# Reading the interface of a minibinder for adenine phosphoribosyltransferase

The target is adenine phosphoribosyltransferase, a purine salvage enzyme, from Rhodococcus opacus. The starting design is a 68-residue minibinder. Every structure and binding outcome discussed here is a computed prediction, with no measurement behind it.

Target sequence: MTDHSAARDAVTRLTRWADDFPQPGVRFADLTPVFSDADGFRVVVDALAACAPATEVIAAVDARGFLLGGGVARELGSGVVAVRKSGKLPPPVLSQSYTLEYGTATLEIPAGSIGLDGRSVLVVDDVLATGGTLDATARLVESAGARVIGIAVVLEIAALGGRERLGKYPLTSLVTV

Starting design: SDEEKKKLLSIYLSLEEALKMMKEGKNASLAARYLSIIFPDADDESEYEERFEQLTEKLKDKGVIPVN

Predicted complex (target, then binder):
């Protein structure tokens, strides 16, 4: 039973909408007030947790996914792993590179110490943009032997095409703009 | 494609404005949030500027923006 209406309503109501930002004709969504509101954060966490109840570990994406990932892990009774930008973790690390329009970036997790082999993983972040970070996260935890059972975000920016890039993974987004 | 080029140009112009806002201190926290979504591998103004310069060169090579 996955009814996201309370979470969608809270996100819509609490999001700071910036019209004509960064330029005329553009509307930007700042999720900060959703997370700082106790009821808003709770209903969002509940909705994300409901999409993958079999999750054993949350892979929380650096840095905005950490808050959500911790909340979702607590709600599910699962573990949580921080997926970090390159250079943030002491070696040894497992790494996964991915292509951006302007270059290449790399994500890391600790090598060998976090016990992901054979575990079901939900990948969590706040925003799906181009999908590069989320795809790389999914591949990184898979390289550690995990099974990615889903990807969950609060906000999807449809124009950036991330959903297509993530096509092989079950994907939940609470709000699409 | 032509549609892809239009999307890239629109994002480029938005990034240029967001960087200007960040440098000028106008809506700086909101501009930083926008930049962090587009440049997920960057953490501060100097890194956003570096990625923007890299993007600018790529888009000139693709003919999306004019060469100067």
């Amino acid at each position: 039973m996955t009814d996201h209406s309370a979470a969608r309503d809270a996100v819509t109501r609490l999001t700071r909408w910036a019209d004509d930002f960064p330029q005329p004709g553009v509307r930007f969504a700042d999720l900060t007030p959703v997370f700082s509101d106790a009821d808003g954060f709770r209903v969002v966490v509940d909705a994300l947790a409901a999409c993958a109840p079999a999750t054993e570990v949350i892979a929380a994406v650096d840095a905005r996914g950490f808050l959500l990932g911790g909340g979702v892990a607590r709600e599910l009774g699962s573990g949580v792993v921080a997926v970090r930008k390159s250079g943030k973790l002491p070696p040894p690390v497992l790494s996964q590179s991915y292509t951006l329009e302007y270059g290449t970036a790399t994500l890391e997790i600790p090598a060998g110490s976090i016990g992901l082999d054979g575990r079901s993983v939900l990948v969590v972040d706040d925003v799906l943009a181009t999908g590069g970070t989320l795809d790389a996260t999914a591949r990184l935890v898979e390289s550690a032997g995990a099974r990615v059972i889903g990807i969950a975000v609060v906000l999807e920016i449809a124009a950036l095409g991330g959903r297509e890039r993530l096509g092989k993974y079950p994907l939940t987004s609470l709000v699409t703009v | 494609s032509d549609e892809e080029k239009k999307k890239l140009l629109s994002i480029y112009l938005s990034l240029e404005e967001a960087l200007k806002m960040m440098k000028e201190g106008k809506n700086a926290s909101l501009a930083a949030r926008y930049l962090s979504i587009i440049f997920p591998d960057a953490d501060d103004e100097s890194e956003y500027e570096e990625r923007f310069e890299q993007l600018t060169e790529k888009l000139k090579d693709k003919g999306v923006i004019p060469v100067n």

The binder's first helix lies against the target's Phe21–Gln23 loop. Its second helix covers target Phe28 and Asp30, and the loop that follows reaches target Lys85 and Lys88. Its third helix rests on target Glu101 and Tyr102.

Each variant changes the binder and is compared with the current lead, the best design so far.

## 1. Asp43→Phe

Asp43→Phe is predicted to bind far worse than the starting design. In the binder's loop, Asp43 forms salt bridges with target Lys85 and Lys88. With phenylalanine there, no reliable complex emerges. An uncharged ring cannot pair with these lysines, which probably explains the loss.

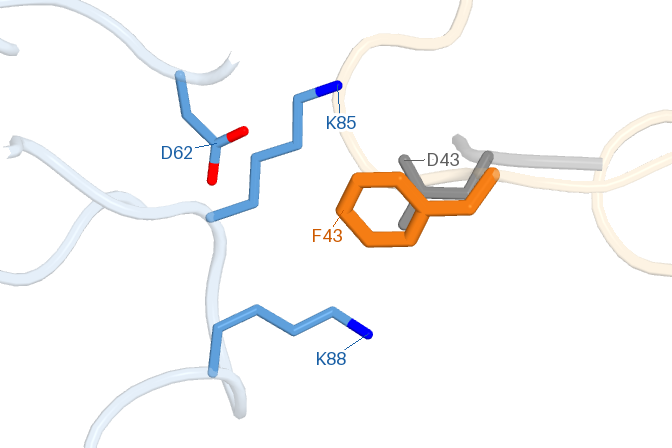
Asp43→Phe near target Asp62, Lys85 and Lys88, with the old side chain gray, the new one orange and target residues blue. Each close-up shows one of several predicted models, with close polar atoms joined by dashes; the discussion ignores those that don't recur across predictions.

## 2. Arg33→Tyr

The Arg33→Tyr variant is predicted to be the stronger binder and becomes the current lead. On helix 2, arginine forms a salt bridge with target Asp30 and a hydrogen bond to Thr32. Tyrosine gives these up but keeps the packing on target Phe28 and Asp30, adds packing on Arg64, and hydrogen-bonds to the Leu31 backbone. A neutral ring may suit the neighborhood of the target's Arg64 better than another positive charge.

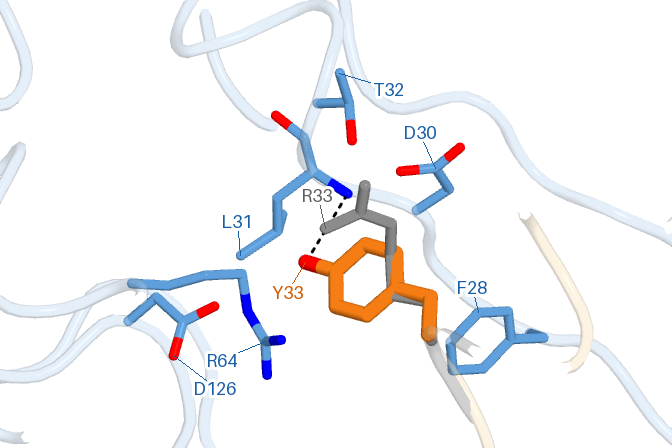
Arg33→Tyr among target Phe28, Asp30, Leu31, Thr32, Arg64 and Asp126.

## 3. Glu17→Phe/Arg51→Met

With Glu17→Phe/Arg51→Met, predicted affinity falls sharply. In the current lead, Glu17 on helix 1 touches target Pro22, and Arg51 on helix 3 lies against target Tyr102. Both become hydrophobic, and the variant cannot be placed on the target with confidence. Either change could be responsible.

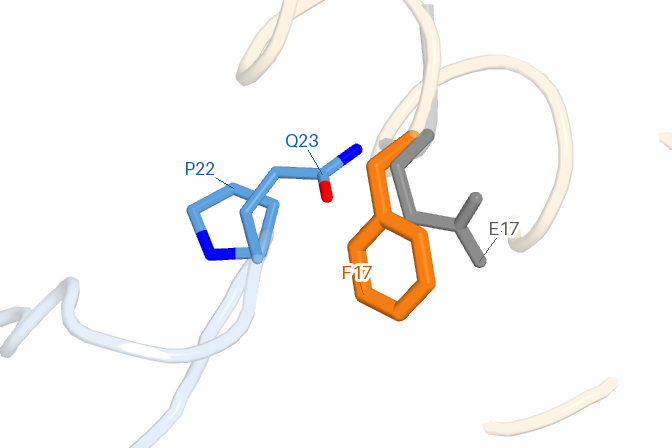
Glu17→Phe near target Pro22 and Gln23, with the variant laid onto the earlier design's pose.

## 4. Ile38→Leu

Next is Ile38→Leu, which enhances predicted binding and is carried forward. Both side chains, on helix 2, only graze target Tyr102 and Leu160, so the contacts do not explain the gain. Leucine generally favors helices more than isoleucine does and may steady this segment.

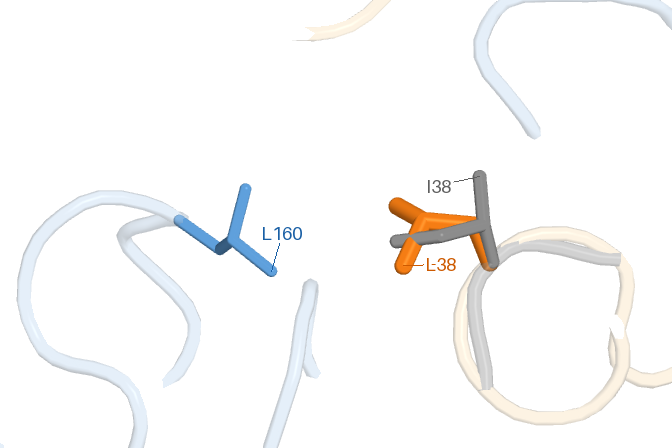
Ile38→Leu beside target Leu160.

## 5. Leu38→Gln/Gln54→Met

Against the current lead, Leu38→Gln/Gln54→Met is predicted to bind worse. Polar Gln38 still brushes target Tyr102 but no longer Leu160, while Met54 on helix 3 packs against Tyr102 as glutamine did. Binder Ile11 also leaves target Leu160, and binder Asp43 approaches the like-charged target Asp62. These shifts may outweigh some added packing elsewhere, but the two changes cannot be judged separately.

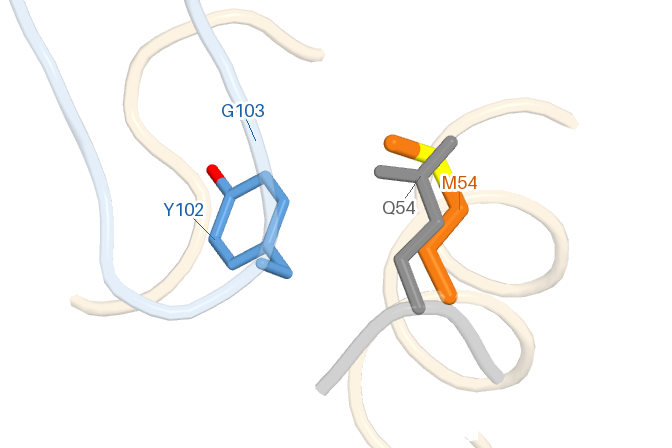
Gln54→Met beside target Tyr102 and Gly103.

## 6. Glu17→Asp

The Glu17→Asp variant is expected to bind about as well as the current lead, which stays. The shorter acid keeps its contact with target Pro22 and adds packing and a hydrogen bond with Gln23. A bond at this probably exposed site may do little more than replace one to water.

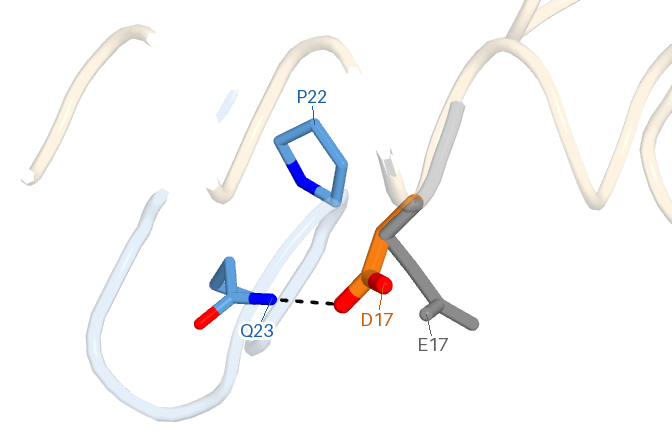
Glu17→Asp beside target Pro22 and Gln23.

## 7. Leu30→Asn/Ala42→Val

Predicted affinity declines steeply with Leu30→Asn/Ala42→Val. Leu30 on helix 2 packs against target Phe21, Phe28 and Asp30. Asparagine keeps the phenylalanine contacts and hydrogen-bonds to target Arg16, but binder residues 33, 34 and 37 each lose some packing. In the loop, Val42 lacks the backbone hydrogen bond that alanine makes to target Lys85. A polar group on an aromatic patch and a branched side chain in the loop are both plausible causes.

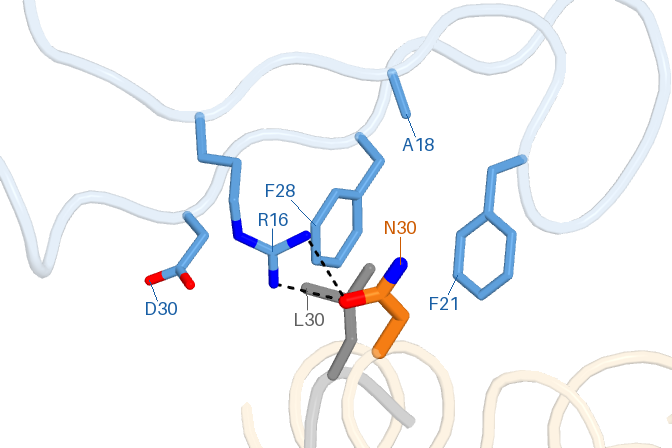
Leu30→Asn among target Arg16, Ala18, Phe21, Phe28 and Asp30.

## 8. Gln54→Tyr

Here the change is Gln54→Tyr, and modelled binding is greatly diminished. Like glutamine, the new ring touches target Tyr102, and it also reaches Gly103. However, binder Asp41 and Arg51 lose their hold on Tyr102, including the hydrogen bond from Asp41. The bulky ring appears to displace more useful partners.

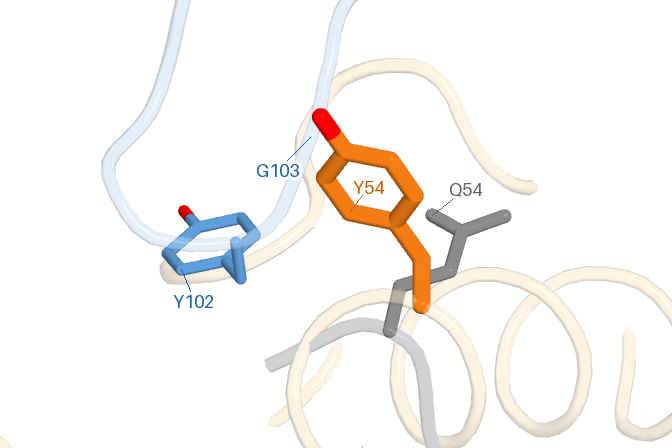
Gln54→Tyr beside target Tyr102 and Gly103.

## 9. Ile37→Trp

Ile37→Trp is predicted to be far worse than the current lead. Isoleucine on helix 2 sits against target Phe28 and Val127. Tryptophan extends to target Ala29, Leu155 and Ile157 as well, but binder Tyr34 loses contact with target Phe21. The larger side chain may wedge the helix out of position.

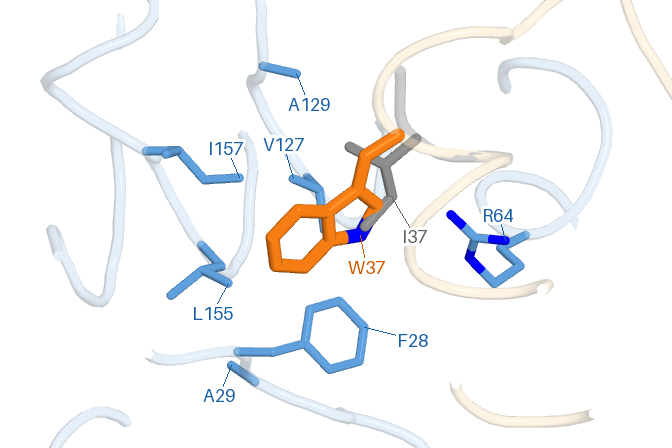
Ile37→Trp among target Phe28, Ala29, Val127, Leu155 and Ile157.

## 10. Asn27→Glu/Tyr34→Phe

Built from the current lead, Asn27→Glu/Tyr34→Phe is predicted to bind more strongly and takes its place. In the loop before helix 2, position 27 trades packing on target Phe21 for a salt bridge with target Arg16. Phe34 keeps tyrosine's contacts with target Phe21, Pro22 and Phe28, and binder Tyr33 gains packing on target Leu31. The new charge pair, the less polar ring, or both may help.

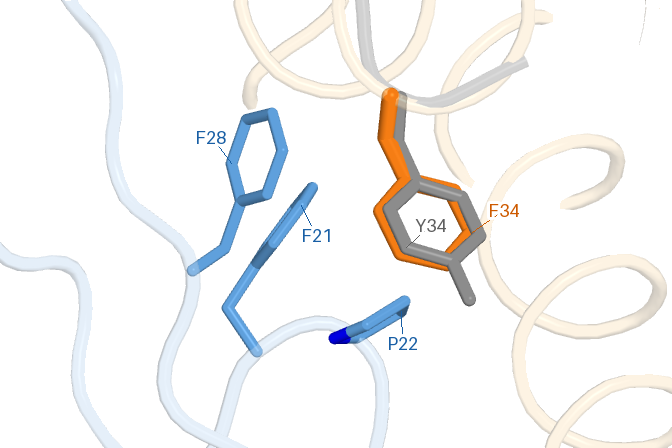
Tyr34→Phe against target Phe21, Pro22 and Phe28.

## 11. Met21→Leu

Predicted affinity barely moves with Met21→Leu, so methionine is kept. On helix 1, methionine touches target Phe21 and Pro22, whereas leucine touches only Phe21. Either hydrophobic side chain seems adequate here.

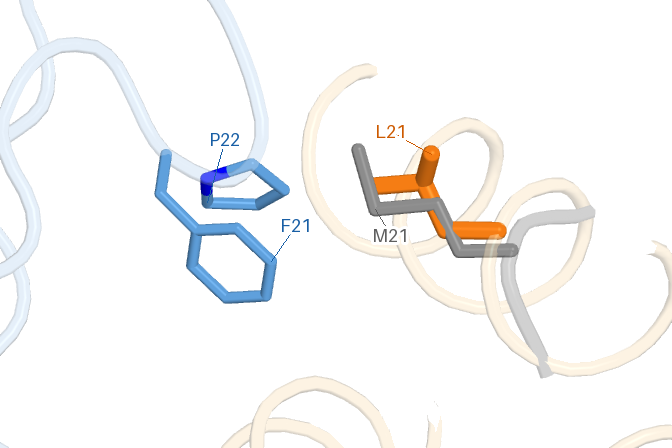
Met21→Leu beside target Phe21 and Pro22.

## 12. Leu55→Asp

Turning to Leu55→Asp, computed binding is much weakened. Like leucine, aspartate on helix 3 contacts target Glu101 and Tyr102, and it adds a hydrogen bond to the Gly103 backbone. Helix 1 gains contacts, but binder Pro40 leaves target Leu100 and Thr133. Placing an acid beside the target's Glu101, while removing hydrophobic cover from Tyr102, is probably costly.

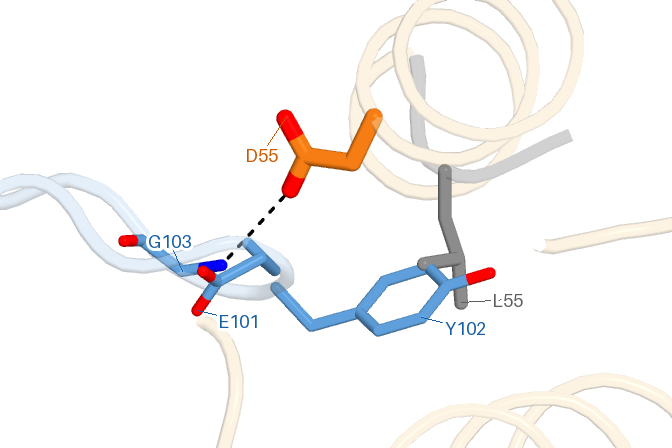
Leu55→Asp beside target Glu101, Tyr102 and Gly103.

## 13. Ile11→Arg

Relative to the current lead, Ile11→Arg is predicted to bind far worse. Ile11 on helix 1 makes only glancing contact with target Leu160, yet arginine leaves no dependable binding pose. So light a contact hardly explains this; the long, charged side chain may disturb the binder's own packing.

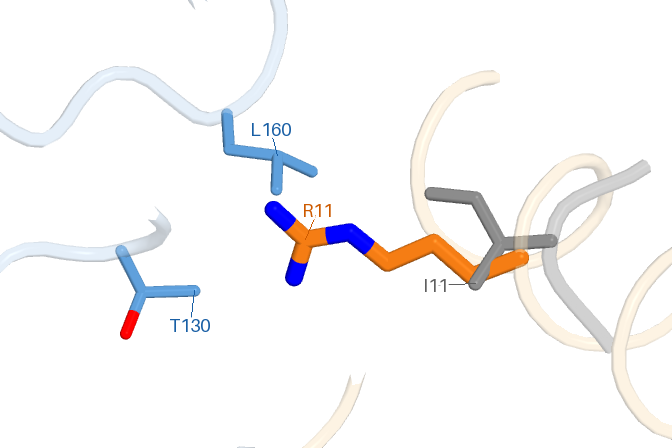
Ile11→Arg near target Thr130 and Leu160, with the variant laid onto the earlier design's pose.

## 14. Pro40→Gln

The Pro40→Gln variant is expected to be a much weaker binder. In the loop, proline packs on target Leu100 and Thr133 while its backbone hydrogen-bonds to Lys85. Glutamine keeps that bond and adds one to Thr133, but loses Leu100. Binder Tyr33 also loses a hydrogen bond to target Asp126, though it gains one to the Leu31 backbone. Proline probably supplies both a hydrophobic contact and loop rigidity.

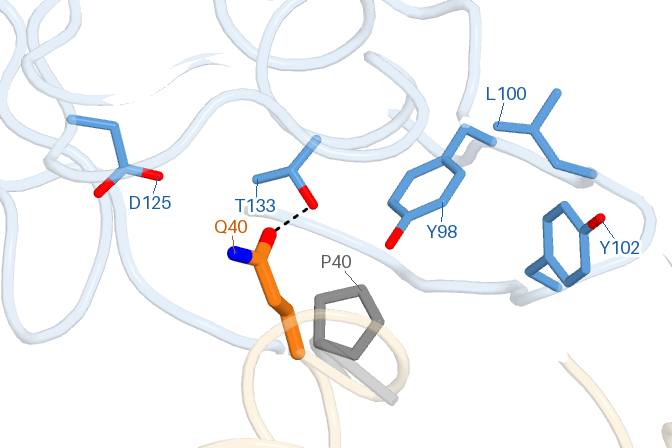
Pro40→Gln among target Tyr98, Leu100, Tyr102, Asp125 and Thr133.

## 15. Ala42→Met/Arg51→Leu

Ala42→Met/Arg51→Leu brings a large decline in predicted affinity. Locally little differs: Met42 keeps the backbone bond to target Lys85, and Leu51 still packs on target Tyr102. Helix 1 appears to shift, however, with binder Lys7 and Ile11 reaching target Glu101 while binder Glu17, Ala18 and Met21 leave target Pro22. That shift may be the cost, though neither change is tested alone.

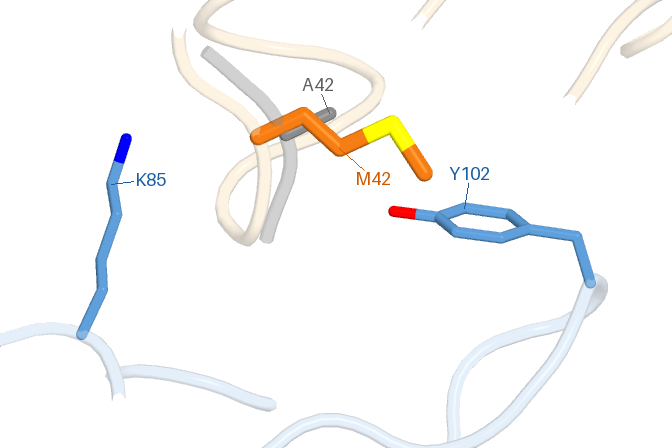
Ala42→Met near target Lys85 and Tyr102.

## 16. Leu13→Ala/Phe39→Trp

Here Leu13→Ala/Phe39→Trp is examined, and predicted binding drops substantially. Position 13 on helix 1 only skims target Gln23 with either side chain. In the loop, Trp39 keeps phenylalanine's packing on target Tyr102 and adds a hydrogen bond to its backbone. Meanwhile binder Pro40 loses target Leu100, and binder Tyr33 loses target Asp126. The larger ring may distort the loop, or alanine may loosen helix 1.

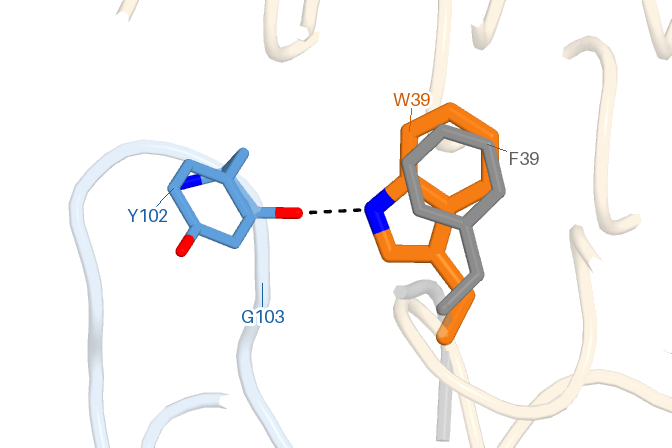
Phe39→Trp beside target Tyr102 and Gly103.

## The final design

The best design overall is variant 10, carrying Asn27→Glu/Arg33→Tyr/Tyr34→Phe/Ile38→Leu. It is predicted to bind far better than the starting design, with a confidently modelled interface.

Final sequence: SDEEKKKLLSIYLSLEEALKMMKEGKEASLAAYFLSILFPDADDESEYEERFEQLTEKLKDKGVIPVN

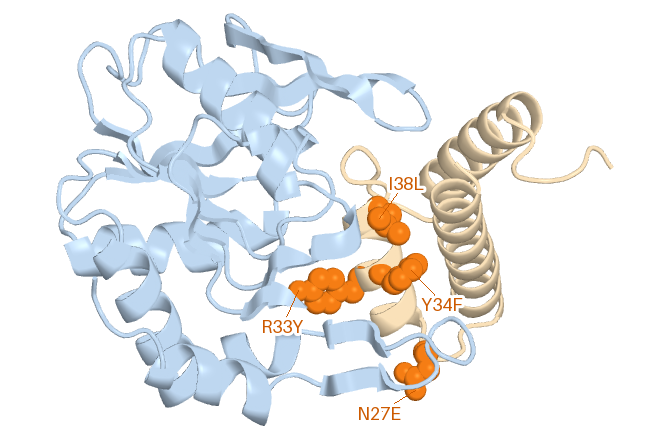
The final complex, with the target pale blue, the binder pale orange and side chains that differ from the start as orange spheres.

## What this target wants

The predictions favor hydrophobic cover over target Phe21, Pro22, Phe28 and Val127, supplied by binder Leu30, Phe34 and Ile37, with methionine or leucine at 21. They favor tyrosine over arginine at binder position 33, beside target Arg64, and leucine over isoleucine at 38. Binder Glu27, facing target Arg16, is supported only together with Phe34.

In the binder's loop, they favor proline at 40 and an acid at 43 for target Lys85 and Lys88. Target Tyr102 is enclosed by binder Phe39, Asp41, Arg51, Leu55 and Lys58, with Leu55 preferred to an acid. Keeping Ala42 and Arg51 is prudent, although both were changed only in pairs.

The predictions argue against tryptophan at binder position 37, tyrosine at 54 and arginine at 11. Extra packing or a new hydrogen bond is often not enough, and the favored designs preserve the contacts already around them.